# Side-chain swaps in a nanobody against RecX

The target is the regulatory protein RecX from Acidobacteriota: MPFRKPKAREPMSETELLDYAAAALGRRMRTVAELKKLMKARVEDSAEGEAKIGRVIARLEEMRYLSDPRFAADFTRLRQENQAFGKRRIANDLRQKGIASPLIEQTLTAAFEDVKELDLAREHLRKKRIAAPTNEKESARIVRRLAAAGFSTGTIFAALKELKASDDVLAEVESLDEME

The starting nanobody is: EVQLVESGGGVVQPGGSLRLSCAASGFTFSEYWMYWYRQAAGIERELIAYILLSGKAFYVDSVKGRFTISRDNSENTMYLQMNSLRAEDTGLYYCARPYNPFVPPGGLSEDSLHWGQGTLVTVSS

The predicted pose of the binder on its target:
């Protein structure tokens, strides 16, 4: 018997596409770019298919179920809270999600107005259970980790300096306890 | 104001059929996924079917093949055709609309839905 080729998937109507896109948004938050990618396989490979996608996107935005500004704000907050990432990492992650550069800049400016990158660096080390370095090899590992997490060179230096000074401060506090 | 009015309930013998209607008003019906729930005595309401804007339908296993949900967006009405009725199908039948248009029903609290008043279906010999 001859092998059957897989049938091409029938293109979705606009109403079916809206249902499909809405179901995808109900499962997790998504950017306009991510949603367009999901819908592209479900429509005609033509100008008509692209127009249909555009109308579904516009409808979802009008209904306030799709918003790149809201996605960027929420994504940034969650990355700060859950991974304690620095600005450069969050910017790159937003770009990979298809957020436009002007919106990335606006979002990160607002988000880091109230949150200091050094506080996030401290939290990142705490979450990863990384102790103060005892040698240059351990210091280099911390530098690589904080760089990968998106912290600036200035923030990384400040974090390492603080870790080393903590031992000195603890010794001084112990000396003061003897005076009581 | 959002209103949902069920009708079409009644007494029927096992193996019989009924067609329920849910007349909707006070919102843009064609923009909402819609649900049918039922409630047997002493049990919480349970989802039995829901329908998307396109008319695509989903059913719980206990009613698959016997019940058909449909909608007429031009009449702002949802239907439930119930065939091969059984005694365990007895209960109050409610249509429901989620507060958000596109929410799958799993995990929803009753407080996140608009409800009709219900229509009684009794399947008895």
């Amino acid at each position: 018997m001859p092998f059957r080729k897989p049938k091409a998937r029938e293109p979705m109507s606009e109403t079916e596409l809206l249902d499909y896109a809405a179901a995808a948004l109900g499962r997790r938050m998504r950017t306009v770019a991510e949603l367009k990618k999901l819908m592209k396989a479900r429509v005609e490979d033509s100008a008509e298919g692209e127009a249909k996608i555009g109308r579904v996107i516009a409808r979802l935005e009008e209904m306030r179920y799709l918003s790149d500004p809201r996605f960027a704000a929420d994504f940034t907050r969650l990355r700060q809270e859950n991974q304690a990432f620095g600005k450069r990492r969050i910017a790159n992650d937003l770009r990979q999600k298809g957020i436009a550069s002007p919106l990335i800049e606006q979002t990160l400016t607002a988000a880091f107005e109230d949150v200091k990158e050094l506080d996030l660096a401290r939290e990142h080390l705490r979450k990863k259970r990384i102790a103060a370095p005892t040698n240059e090899k351990e210091s280099a590992r911390i530098v690589r980790r904080l760089a990968a997490a998106g912290f600036s060179t200035g923030t990384i230096f400040a974090a390492l300096k603080e870790l080393k000074a903590s031992d000195d401060v603890l010794a001084e506090v112990e000396s003061l306890d003897e005076m009581e | 104001e959002v209103q949902l009015v069920e009708s079409g309930g009644g007494v029927v013998q096992p193996g019989g059929s009924l067609r329920l209607s849910c007349a909707a008003s006070g919102f843009t019906f064609s923009e909402y996924w819609m649900y049918w729930y039922r409630q047997a005595a002493g049990i919480e309401r349970e989802l039995i079917a829901y329908i998307l804007l396109s008319g695509k339908a989903f059913y719980v296993d206990s009613v698959k093949g016997r019940f058909t949900i449909s909608r007429d967006n031009s009449e702002n009405t949802m239907y439930l055709q119930m065939n091969s009725l059984r005694a365990e199908d007895t209960g109050l039948y409610y249509c429901a609309r989620p507060y958000n248009p596109f929410v799958p029903p799993g995990g929803l609290s009753e407080d996140s839905l608009h409800w009709g008043q219900g229509t009684l279906v009794t399947v008895s010999s």

The site is mostly helical, with RecX T15 through R27 forming one part and R59, L60, M63 and the loop residue Y65 the other. The nanobody starts out touching it with E31 and W33 in CDR1, L52, L53 and S54 in CDR2, and P101 and F102 in CDR3. Numbering runs sequentially along each chain, with no antibody scheme.

All structures and outcomes here are computed predictions, not measurements. Each mutant is made from and compared with the baseline, meaning the best design so far.

## E110S

E110 in the nanobody's CDR3 has no stable contact with RecX. My guess from the prediction is that serine leaves binding unchanged, so the baseline stays. S110 makes no lasting contact either, which probably explains why losing the charge matters little.

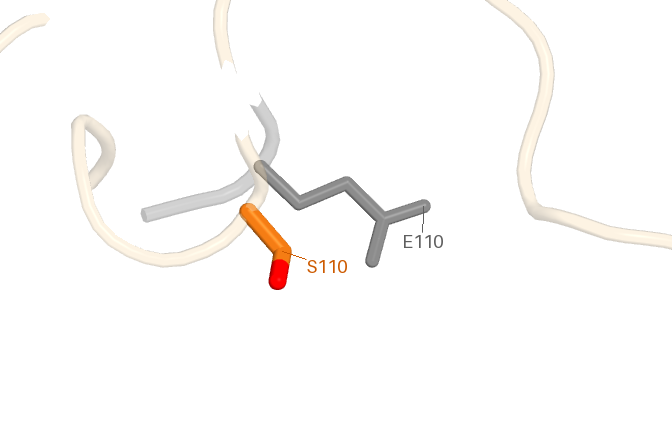
E110S, with no RecX residue near enough to draw; close-ups show the old side chain in gray, the new in orange and target residues in blue. Throughout, dashed lines are the polar contacts of just the one model drawn; the text follows the consensus of the predictions, so the two can differ.

## F102E

F102 in CDR3 lies against RecX L18, A22, M63 and Y65. The glutamate form is predicted to perform far worse than the baseline. The model cannot place it reliably, plausibly because a carboxylate is costly to bury in this largely hydrophobic patch.

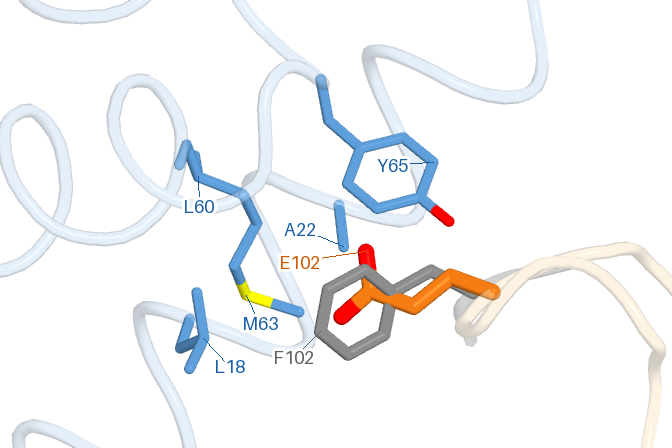
F102E overlaid on the baseline pose, with RecX L18, A22, L60, M63 and Y65.

## W33Y

W33 in CDR1 hydrogen-bonds to RecX D19 and rests against D19 and A23. With tyrosine, the nanobody is expected to rank far below the baseline. No convincing complex emerges. Tyrosine can also donate a hydrogen bond, but presumably not from where the indole NH does.

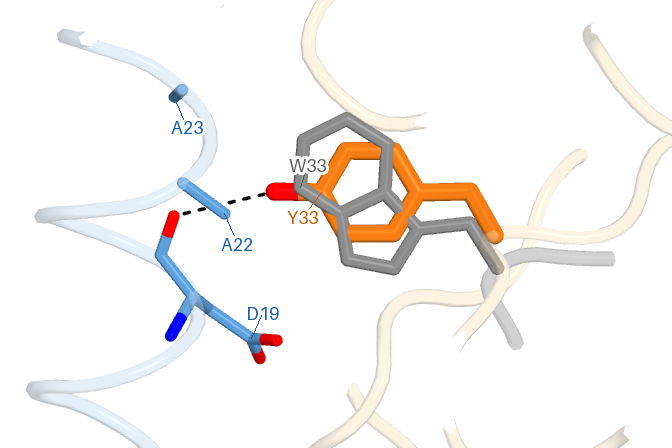
W33Y beside RecX D19, A22 and A23.

## W33L

Leucine now replaces the same tryptophan over RecX D19 and A23. For W33L, the model expects binding to fall sharply. The docking becomes uncertain. Leucine has neither a side-chain donor nor a broad ring, so hydrophobicity alone seems insufficient.

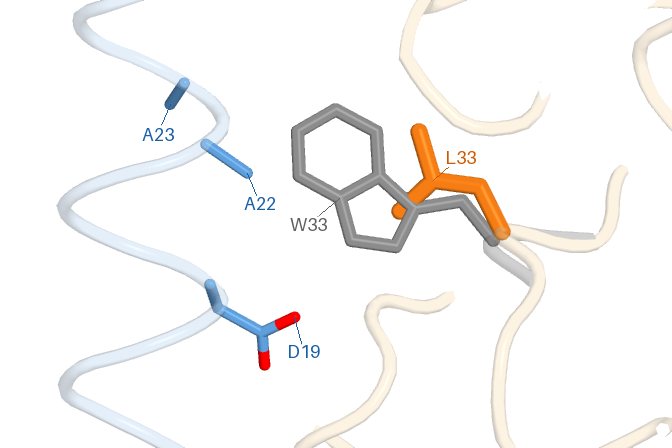
W33L overlaid on the baseline pose, with RecX D19, A22 and A23.

## S54Y

S54 in CDR2 sits against RecX T15 and E16, and hydrogen-bonds to D19 through both backbone and hydroxyl. Taken on its own, S54Y appears to strongly disfavor predicted binding. It yields no dependable pose. The ring probably crowds the helix and carries its hydroxyl too far out to replace serine's.

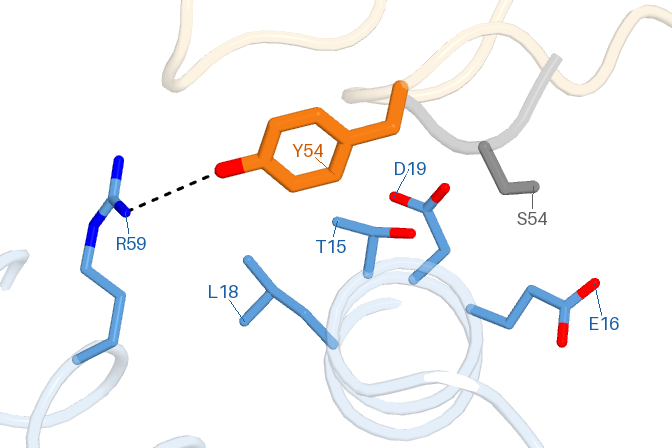
S54Y among RecX T15, E16, L18, D19 and R59.

## E31W

E31 in CDR1 forms a salt bridge with RecX R59. The computed verdict on the tryptophan mutant is an equivalent binder, and glutamate stays. W31 leans on RecX M63 instead, while the nanobody's F102 loses touch with L18. The new packing may roughly offset the losses.

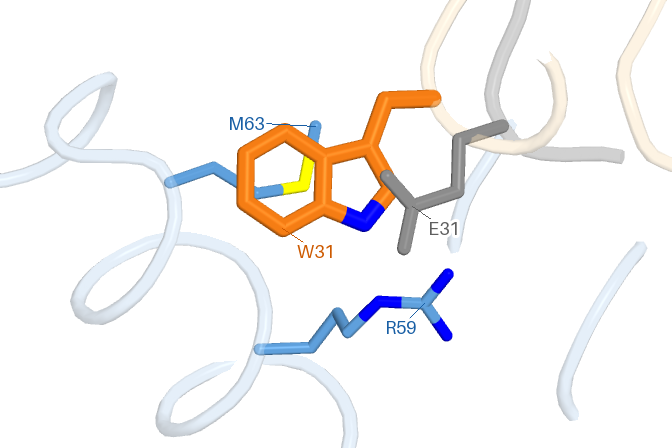
E31W next to RecX R59 and M63.

## L52D

L52 in CDR2 rests against RecX D19. Going by the model, my guess is that aspartate greatly weakens binding. The mutant has no well-defined placement. A likely cause is putting one carboxylate beside another while removing leucine's packing.

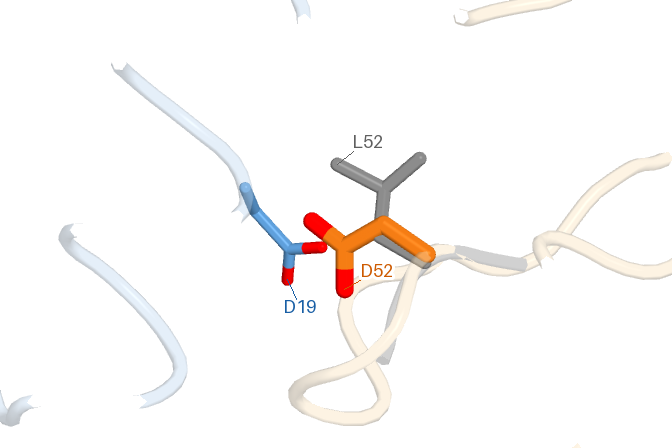
L52D overlaid on the baseline pose, with RecX D19.

## S54F

Phenylalanine replaces the CDR2 serine that touches RecX T15 and E16 and bonds to D19. Against the target, this form performs far worse than the baseline in the prediction. As with tyrosine, the pose is unresolved, suggesting that this spot needs a small hydrogen-bonding side chain.

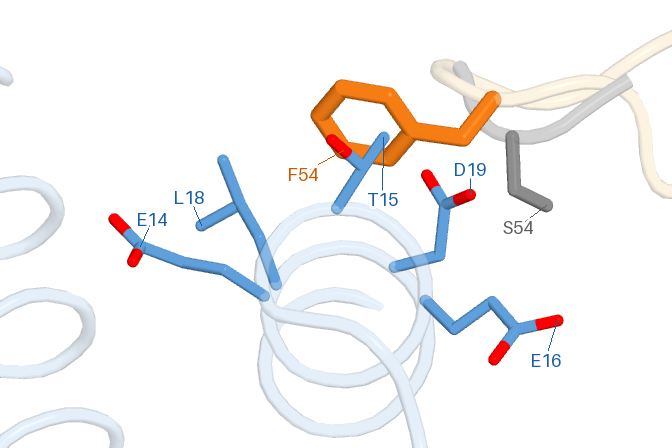
S54F overlaid on the baseline pose, with RecX E14, T15, E16, L18 and D19.

## G107Q

G107 in CDR3 makes no consistent contact with RecX. With glutamine, the nanobody is predicted to rank above the baseline, so G107Q is carried forward. Q107 hydrogen-bonds to the backbone of RecX G26. A glycine leaves the helix backbone relatively exposed, which probably suits a long side chain ending in an amide.

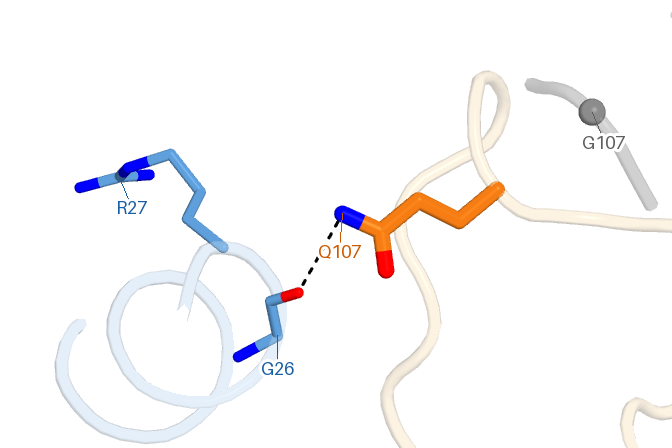
G107Q with RecX G26 and R27.

## E31Y

In this baseline, the nanobody's E31 pairs with RecX R59 and also touches M63. For E31Y, the model expects binding to fall. Y31 keeps the M63 contact but not the salt bridge. In CDR3, P101 comes off M63 and Q107 loses its bond to G26. Since tryptophan is tolerated without the bridge on the earlier baseline, these wider losses may be the difference.

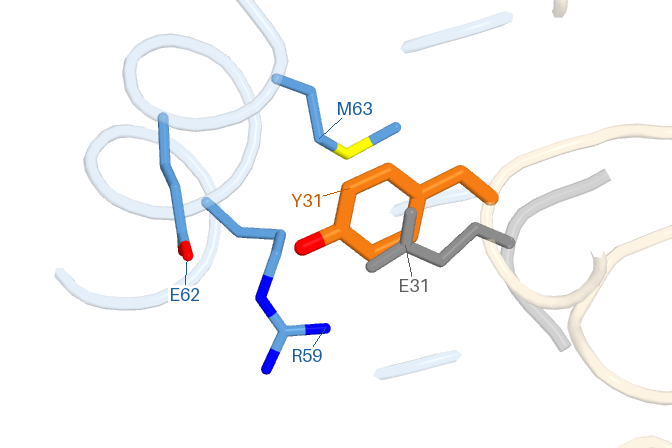
E31Y near RecX R59, E62 and M63.

## L52I

The CDR2 leucine lying against RecX D19 becomes its isomer. By itself, L52I appears to heavily disfavor binding in the model. No trustworthy pose results. Isoleucine is similarly hydrophobic but branches nearer the backbone, so this and L52D together suggest that leucine's shape matters.

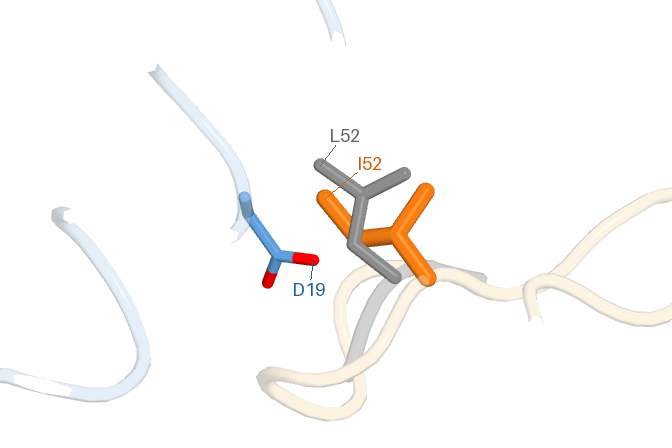
L52I beside RecX D19.

## Y99Q

Y99 in CDR3 has no persistent contact with the target. For the glutamine mutant, the predicted verdict is an improved binder, and Y99Q joins G107Q in the baseline. Q99 has no regular partner on RecX either, so the contacts do not explain the gain.

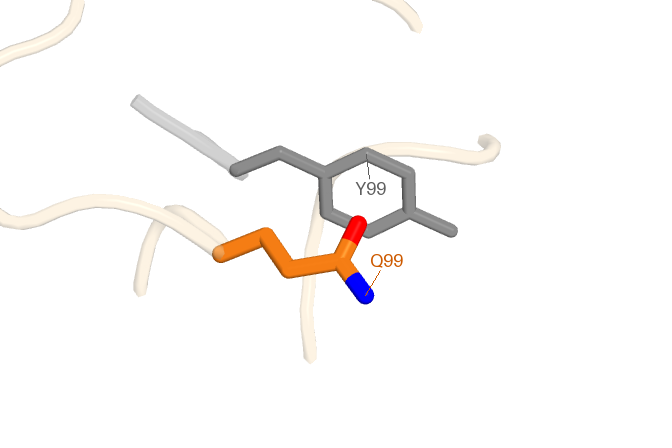
Y99Q, with no RecX residue close enough to show.

## E31R

The nanobody's E31 now both packs against RecX R59 and forms the salt bridge. My reading of the prediction is that arginine severely weakens binding. The model settles on no clear arrangement. Reversing the charge likely turns attraction to R59 into repulsion, a penalty that neither neutral aromatic pays.

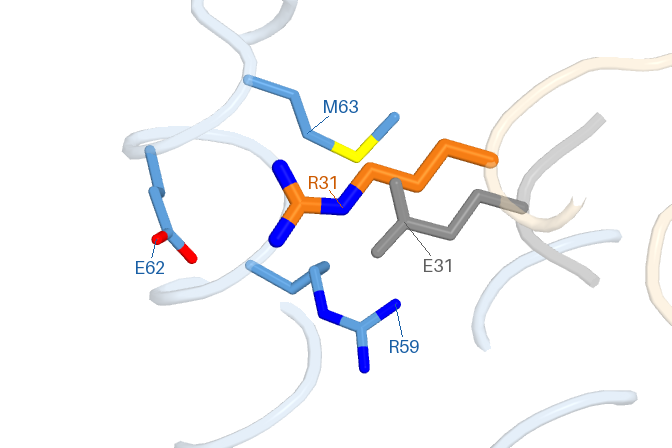
E31R with RecX R59, E62 and M63.

## P104L

P104 in CDR3 only grazes RecX G26. The leucine form is predicted to perform better than the baseline, and the swap is kept. L104 covers RecX A23, G26 and R27. In CDR1, W33 picks up packing against D19, while E31 loses its packing on R59 but keeps the salt bridge. Leucine seems to fill a shallow surface, left by the small alanine and glycine, that proline hardly reaches.

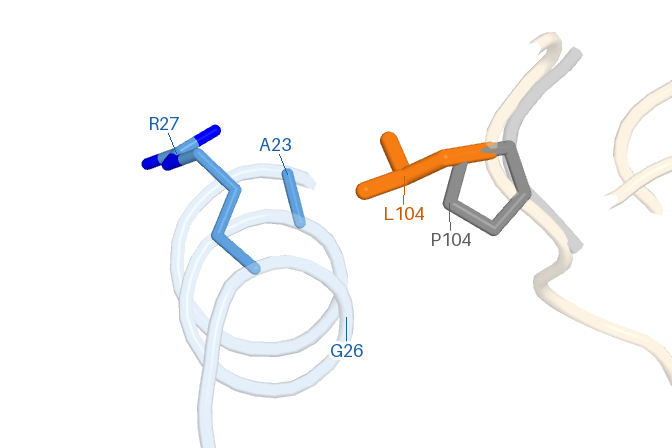
P104L alongside RecX A23, G26 and R27.

## F102M

The nanobody's F102 contacts RecX L18, A22, M63 and Y65, and by now has a backbone hydrogen bond to Y65. With methionine, the binder is expected to rank alongside the baseline, which keeps phenylalanine. M102 retains that bond and all the packing except on Y65, while the nanobody's L104 slips off R27. A flexible hydrophobe can apparently do the ring's job where glutamate cannot.

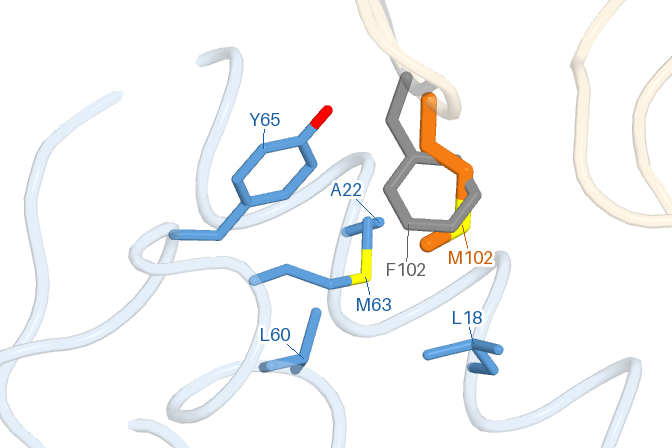
F102M among RecX L18, A22, L60, M63 and Y65.

## L104Y

L104 in CDR3 spans RecX A23, G26 and R27. For tyrosine, the model expects binding to drop steeply. Y104 touches only A23, and the nanobody's W33 stops packing against D19. The long, rigid ring is probably a poor fit for this shallow surface.

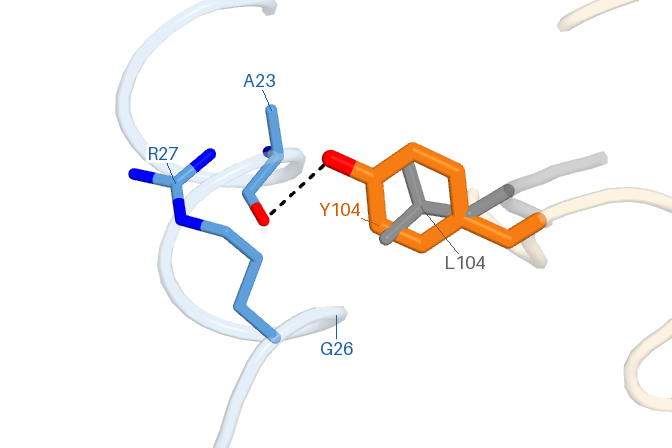
L104Y with RecX A23, G26 and R27.

## W33Y on the current baseline

Tyrosine again replaces the nanobody's W33, which now bonds to RecX D19 and lies over D19, A22 and A23. Taken alone, the swap is predicted to strongly disfavor binding. The pose is again uncertain, so the CDR3 changes do not seem to relieve the need for the indole.

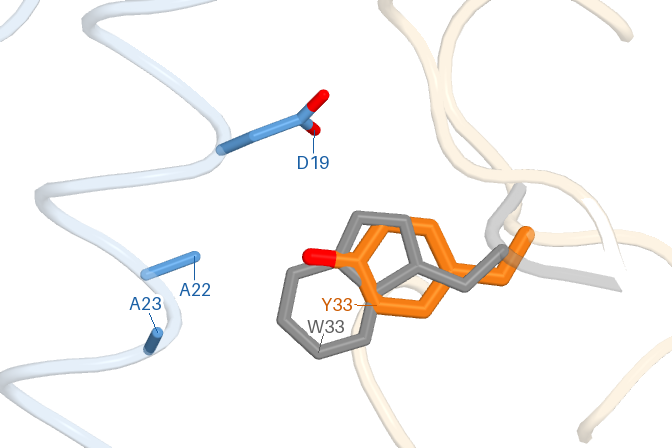
W33Y on this baseline, beside RecX D19, A22 and A23.

## L104I

Isoleucine replaces the CDR3 leucine covering RecX A23, G26 and R27. The modelled verdict is an impaired binder, so leucine stays. I104 holds no stable contact, and the nanobody's Q107 loses its bond to G26. New packing of its E31 on RecX M63 and F102 on L60 does not compensate. Branching next to the backbone may keep the side chain from reaching the helix as leucine does.

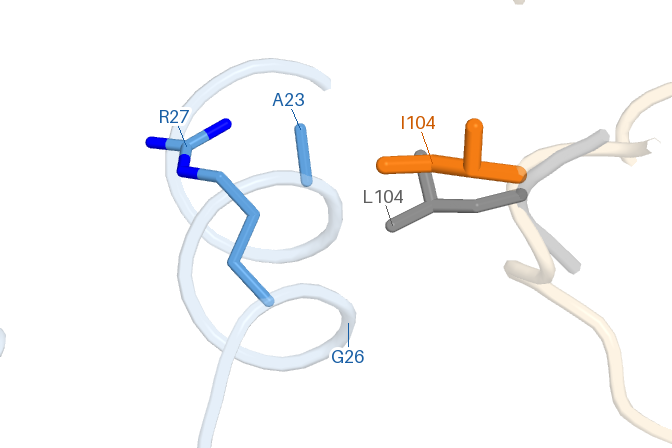
L104I near RecX A23, G26 and R27.

## What this target wants

The best design in the series carries Y99Q, P104L and G107Q: EVQLVESGGGVVQPGGSLRLSCAASGFTFSEYWMYWYRQAAGIERELIAYILLSGKAFYVDSVKGRFTISRDNSENTMYLQMNSLRAEDTGLYYCARPQNPFVLPGQLSEDSLHWGQGTLVTVSS

It is predicted to rank far above the start, with moderate confidence in the modelled interface.

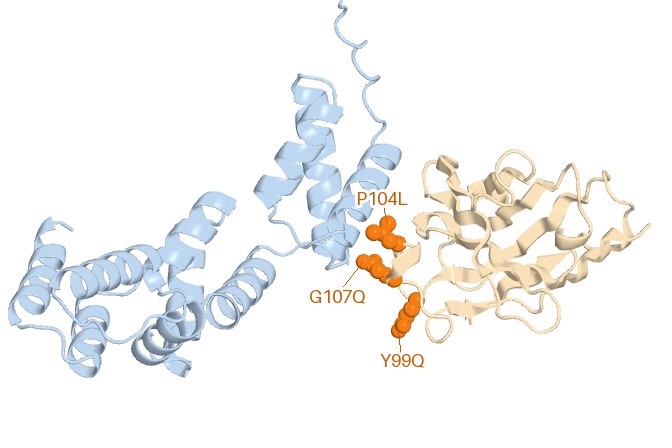
The final complex, with RecX in pale blue, the nanobody in pale orange and side chains that differ from the start as orange spheres.

The predictions favor a closely fitted surround for RecX D19. The nanobody's W33, the L53 backbone and S54 supply hydrogen bonds, and L52 packs alongside. That calls for tryptophan at 33, leucine at 52 and a small polar serine at 54, since every swap tried at these three positions ranks far worse.

For the RecX patch of L18, A22, M63 and Y65, they favor a sizeable hydrophobe at nanobody position 102, either phenylalanine or methionine. Opposite RecX R59, glutamate suits position 31, with tryptophan comparable on the starting design. Around RecX G26, they favor leucine at 104 for packing and glutamine at 107 to reach the target backbone. Glutamine at 99 also helps, for no reason visible in the contacts.

The predictions argue against negative charge at nanobody positions 52 and 102, arginine or tyrosine at 31, aromatic rings at 54 and tyrosine at 104. Even conservative swaps deserve caution, because tyrosine does not stand in for tryptophan at 33, nor isoleucine for leucine at 52 or 104.